Substitutions in a minibinder against a dioxygenase beta subunit

The target was a bacterial aromatic-ring-hydroxylating dioxygenase subunit beta.

Target sequence: MMRAEPIRSLSARDLHYELQKLYAAYAECIDDGDLEQWPEFFTEACLYKIVPRENYDRNLPLAIWLSESKGMLKDRVVTIRQTSMYAPRYMRHLISGISARDWQGDVLAVQANYLVLETLMNEFTRVFNAGRYIDQIVVENDRLKFKQKLCVFDSVIVPNTLVFPI

Starting binder, the initial reference: GYNGIQLIFPGKIGDREAEALRSYVRRYVKEQQDPENLIGFLRNTIRQLQNRLRRSRDPEERRTIRRLIRWVRRLLRRAIRRAQ

All structures and effects on binding were computational predictions, not measurements.

E17R on the binder: predicted binding down against the reference. Binder E17, in the first helix, lay against target P61, and arginine kept that contact, while binder F9 lost its own packing on the same proline. The charge reversal or the longer side chain may have disturbed the fit around this target loop. The starting design remained the reference.

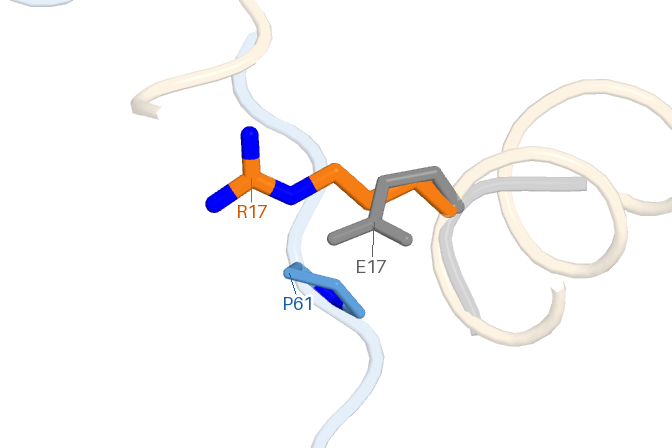
Binder E17R beside target P61, with the old side chain in gray, the new one in orange and the target in blue. Here and below, any dashes link polar atoms that lie close in one sampled model; the discussion ignores those that don't recur across predictions.

The S23Q variant, set against the reference, was a weaker predicted binder. Serine in the first helix had hydrogen-bonded to target E54, whereas glutamine only grazed target R58 and L60. The salt bridge from binder E19 to target R58 also disappeared, although binder Q6 and Y24 gained contacts. Glutamine was probably too long to place its polar group where the hydroxyl had been, and S23 stayed.

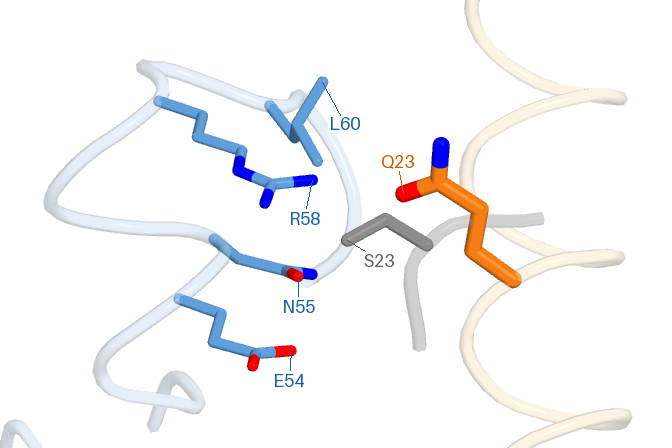
Binder S23Q with target E54, N55, R58 and L60.

Predicted binding after E31R+Q32R was weaker. At the end of the binder's first helix, E31 had rested on target V156 and I157, and arginine retained only I157. In the following loop, binder Q32 had also touched target I157, but its replacement found no lasting partner. Poorer coverage of this hydrophobic patch was a plausible cause, though neither substitution was tested alone. Both were dropped.

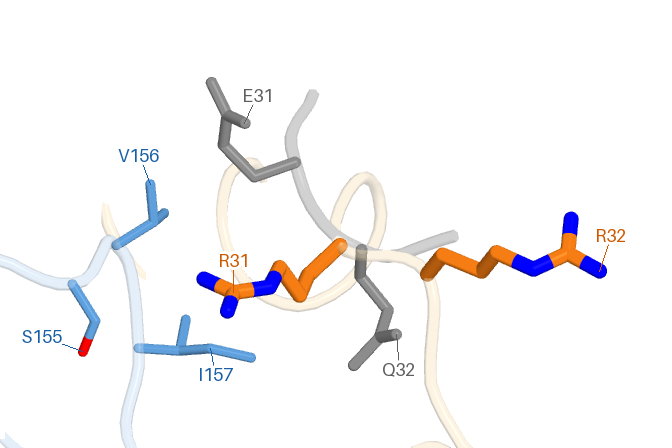
Binder E31R+Q32R near target S155, V156 and I157.

F9V on the binder: predicted binding flat against the reference. The loop phenylalanine had packed against target P61 and L62, and the smaller valine scarcely reached either. That suggested the ring's contacts contributed little overall. With no gain from the substitution, F9 was retained.

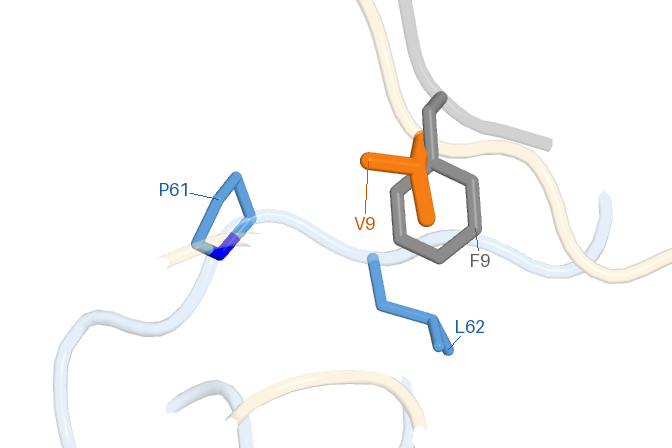
Binder F9V beside target P61 and L62.

The F9W variant was predicted to bind more weakly than the reference. Tryptophan kept the contact with target L62 but lost that with P61. Since valine had given up packing without penalty, the lost contact was an unlikely explanation by itself; more probably, the bulky indole was hard to accommodate. The reference did not change.

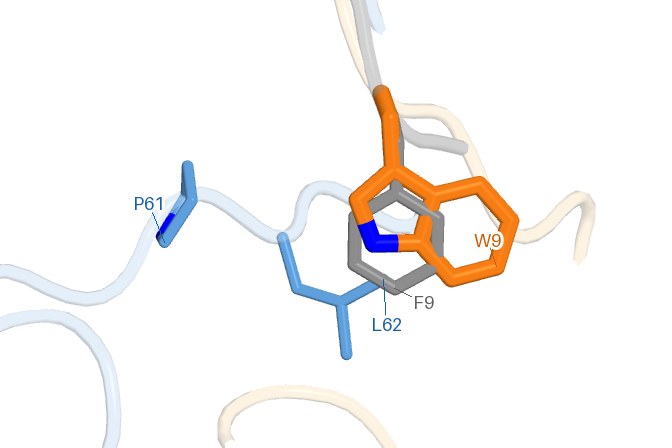
Binder F9W beside target P61 and L62.

Computed binding after Y2H+L7F was stronger. Both positions lay in the binder's N-terminal loop. Residue 2 only brushed target N160, as either tyrosine or histidine, and residue 7 sat against target L62 before and after. A broad aromatic ring may have covered that leucine better, but the contact partners were unchanged and neither substitution could be credited alone. The pair was carried forward as the new reference.

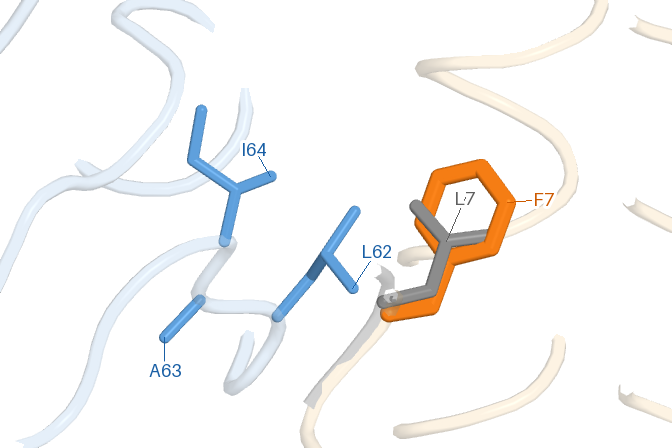
Binder L7F with target L62, A63 and I64.

I5V on the binder: predicted binding level with the reference. Isoleucine in the N-terminal loop had spanned target I64 and V158, while valine, one carbon smaller, reached only I64. A branched hydrophobic side chain on I64 appeared to be sufficient. The reference kept I5.

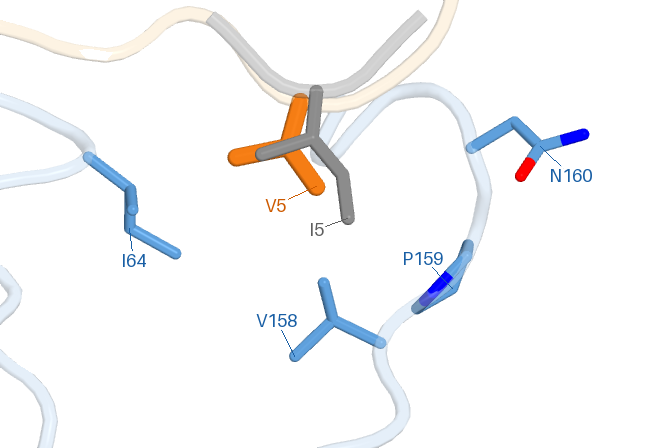
Binder I5V with target I64, V158, P159 and N160.

The G1I+E17I variant, compared with the reference, was a far weaker predicted binder. Binder residue 1 had no stable target contact in either form, and isoleucine at helix position 17 leaned on target P61 as glutamate had. However, the binder shifted on the target, and its Q32 came away from target I157. The local contacts did not explain so large a loss. Neither substitution was kept.

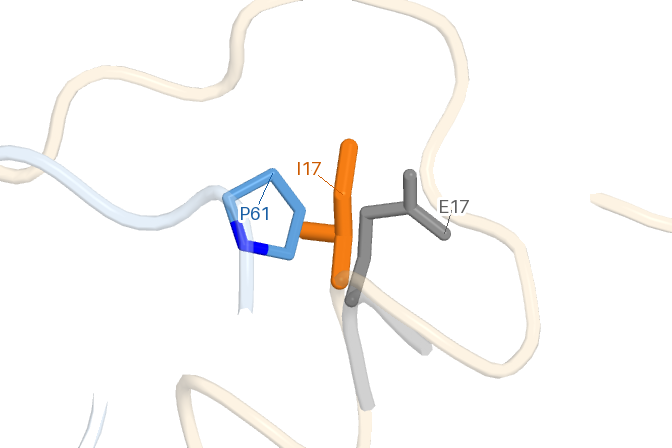
Binder E17I beside target P61.

Predicted binding after A20D was much weaker. Alanine in the first helix had nestled against target L60, P61 and L62, with its backbone hydrogen-bonded to target N55. Aspartate kept the packing and hydrogen-bonded to N55 and the L62 backbone. Among other rearrangements, binder E17 left target P61 and binder E19 lost its salt bridge to target R58. Burying a larger, charged group here probably cost more than the new bonds returned, and the variant was discarded.

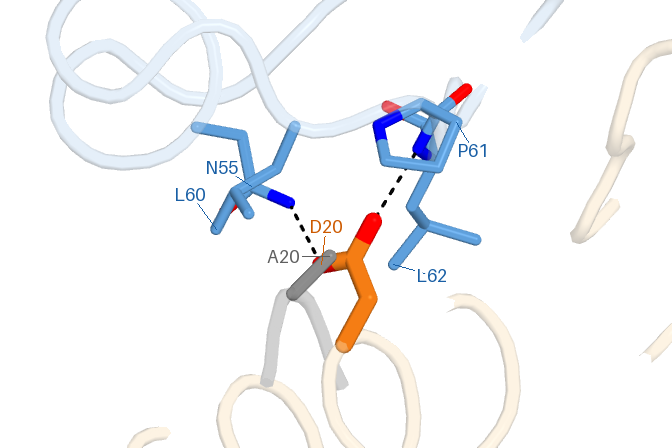
Binder A20D among target N55, L60, P61 and L62.

I8Y on the binder: predicted binding up against the reference. This loop position ran alongside a target strand, making a backbone-to-backbone hydrogen bond with target A63 and touching A63, W65 and L66. Tyrosine preserved all of that and added target I64. Its ring likely covered more of the hydrophobic strand without disturbing the backbone pairing. I8Y joined Y2H+L7F in the reference.

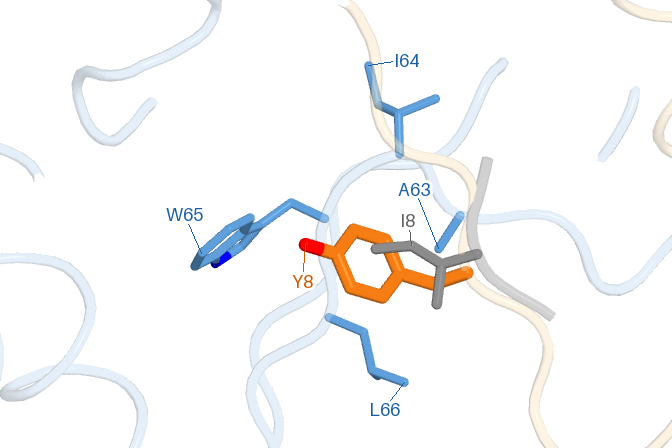
Binder I8Y along target A63, I64, W65 and L66.

The P10F variant, set against the new reference, was a weaker binder in the prediction. The loop proline had rested on target P61, and phenylalanine reached target K49 and L66 as well. Meanwhile, binder Y24 lost its packing on target L62. That loss, or the removal of proline's restraint on the loop, may have outweighed the wider contact. P10 stayed.

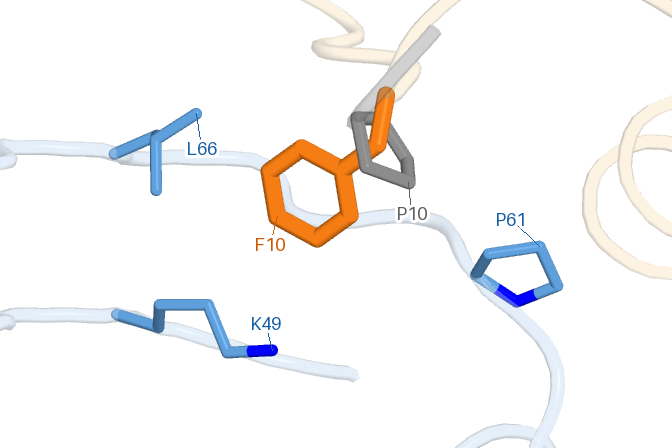
Binder P10F with target K49, P61 and L66.

Modelled binding after Y8E+E17D was weaker. Glutamate at binder position 8 kept the backbone bond to target A63 but no longer packed on it, and gained a hydrogen bond to the target L66 backbone and a salt bridge to target R76. Binder D17 still touched target P61, while binder E19, Y24 and E31 each lost some packing. A carboxylate may have suited the hydrophobic strand less than a ring did, but the shortening at position 17 could also have contributed. The pair was set aside.

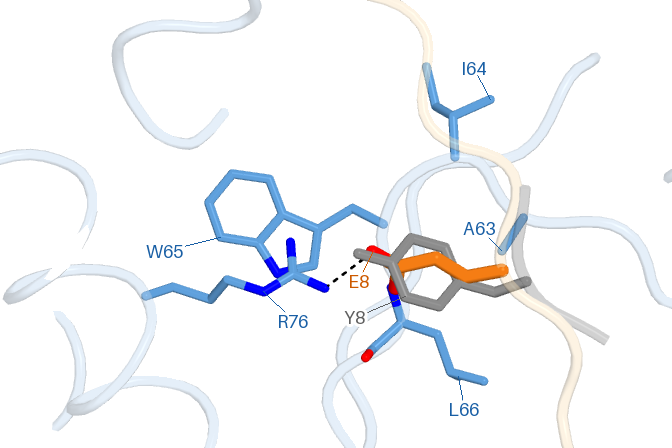
Binder Y8E with target A63, I64, W65, L66 and R76.

G4A+A20P on the binder: predicted binding sharply down against the reference. Binder loop residue 4 made only glancing contact with target N160 either way. Proline at position 20 lost the backbone hydrogen bond to target N55 and hardly met P61 and L62, and neighboring binder E19 let go of target R58 and L60. Proline lacks an amide hydrogen and tends to distort helices, which made it the likelier cause, though it was not isolated. Both substitutions were dropped.

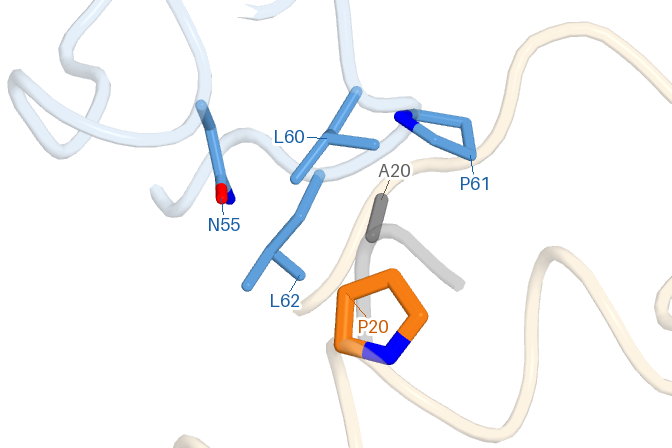
Binder A20P among target N55, L60, P61 and L62.

The Q6S+F7L variant was predicted to be a much weaker binder than the reference. In the binder loop, residue 6 skimmed target A63 and I64 in both forms, and residue 7 stayed on target L62. Farther away, some contacts formed and binder E19 lost packing on target R58, with no clear explanation for the size of the drop. The result fitted a preference for phenylalanine at position 7, although Q6S could not be excluded as a cause. Q6 and F7 were retained.

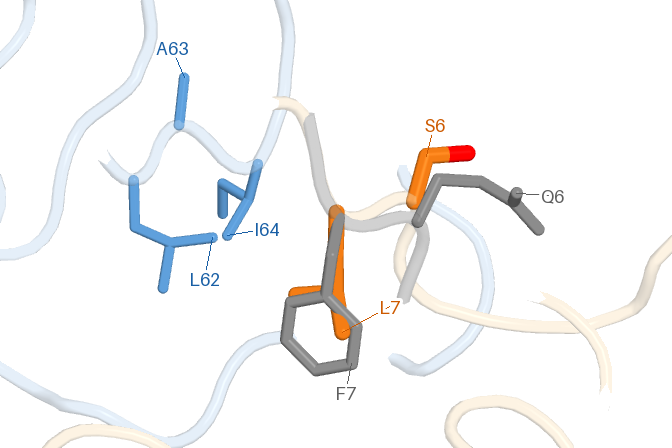
Binder Q6S+F7L with target L62, A63 and I64.

Predicted binding after F9P+Y28W was weaker. Proline removed the contact between binder loop position 9 and target L62. In the first helix, tryptophan kept tyrosine's packing on target I157 and added a hydrogen bond to the target V156 backbone. The binder settled differently, and the backbone bond with target A63 passed from binder Y8 to Q6. Proline may have forced the loop out of register, but its effect was inseparable from that of Y28W. Neither was adopted.

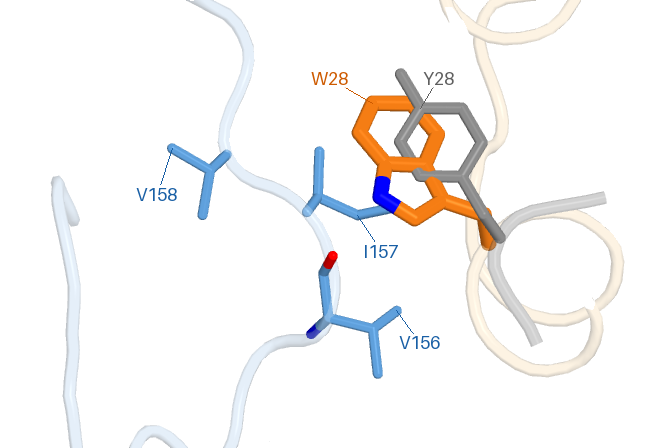
Binder Y28W near target V156, I157 and V158.

A20G on the binder: computed binding up against the reference. Glycine gave up alanine's packing on target L60, P61 and L62 but held the backbone hydrogen bond to target N55, and binder R27 gained packing on target E54. Although glycine usually destabilizes a helix, removing the methyl group may have let this one sit more comfortably against the target. A cramped site would also fit the losses seen with aspartate and proline. A20G entered the reference.

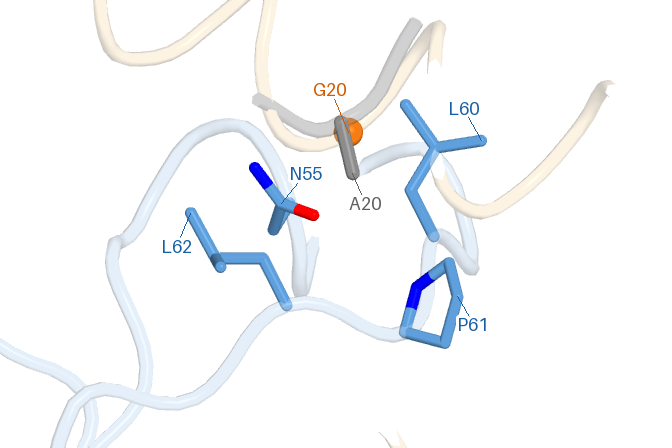
Binder A20G among target N55, L60, P61 and L62.

The L21W+R27M variant, set against that reference, was a far weaker predicted binder. Both positions were in the first helix. Tryptophan packed on target L62, which leucine had barely reached. Methionine kept arginine's contact with target V156 but lost the packing and salt bridge with target E54, and the hydrogen bond from binder S23 to E54 went too. Leaving that carboxylate without these partners was a likely cause, though crowding by tryptophan remained possible. The pair was rejected.

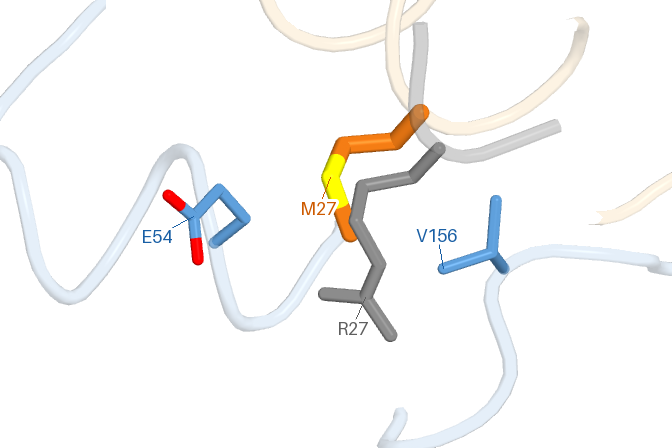
Binder R27M with target E54 and V156.

Predicted binding after I5Y was much weaker. Where the loop isoleucine had bridged target I64 and V158, tyrosine left I64, packing on V158 and hydrogen-bonding to its backbone. Valine had earlier kept I64 and lost V158 at no cost, so I64 appeared to be the more important partner, best met by a compact aliphatic side chain. I5 was kept.

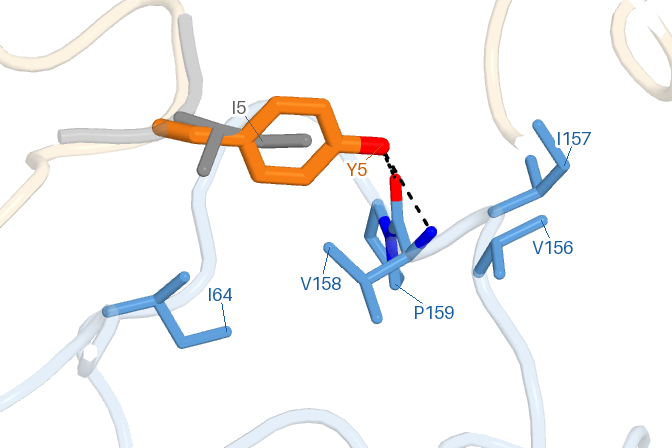
Binder I5Y with target I64, V156, I157, V158 and P159.

The best design carried Y2H+L7F+I8Y+A20G. It was predicted to bind far more strongly than the starting design, with a confidently modelled interface.

Final binder sequence: GHNGIQFYFPGKIGDREAEGLRSYVRRYVKEQQDPENLIGFLRNTIRQLQNRLRRSRDPEERRTIRRLIRWVRRLLRRAIRRAQ

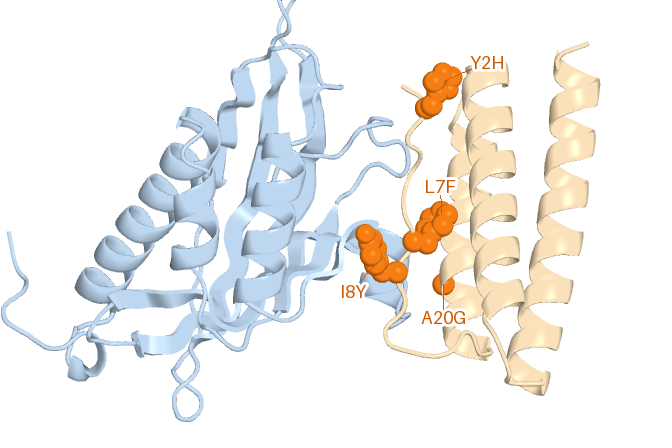
The final complex, with the target in pale blue, the binder in pale orange and the side chains that differ from the start as orange spheres.

Overall, the predictions favored a binder that laid a hydrophobic loop along target residues 61 to 66. Binder position 5 called for a branched aliphatic side chain, isoleucine or valine, on target I64. Phenylalanine at position 7 covered target L62 and I64 in the final model, though its support came only from paired substitutions. Tyrosine was preferred at position 8, where it paired its backbone with target A63, covered the adjoining strand and, in the final model, hydrogen-bonded to target R76. Binder position 9 accepted phenylalanine or valine, and position 10 fared better with proline than with phenylalanine.

In the binder's first helix, the predictions favored glutamate at position 17, glycine at 20, and a short hydrogen-bonding serine at 23 that joined binder R27 in engaging target E54. Binder R16, E19 and Y24 were never varied, but R16 bonded to the target N59 backbone, E19 formed a salt bridge with target R58, and Y24 lay among target P52, L62, F153 and V156. Binder Y28, E31 and Q32 covered target I157.

The predictions disfavored tyrosine at binder position 5, tryptophan at 9, charge reversal at 17, a charged side chain at 20 and a longer one at 23. On the less certain evidence of paired substitutions, they also argued against glutamate at 8, proline at 9 or 20, loss of the positive charge at 27, and arginines at 31 and 32.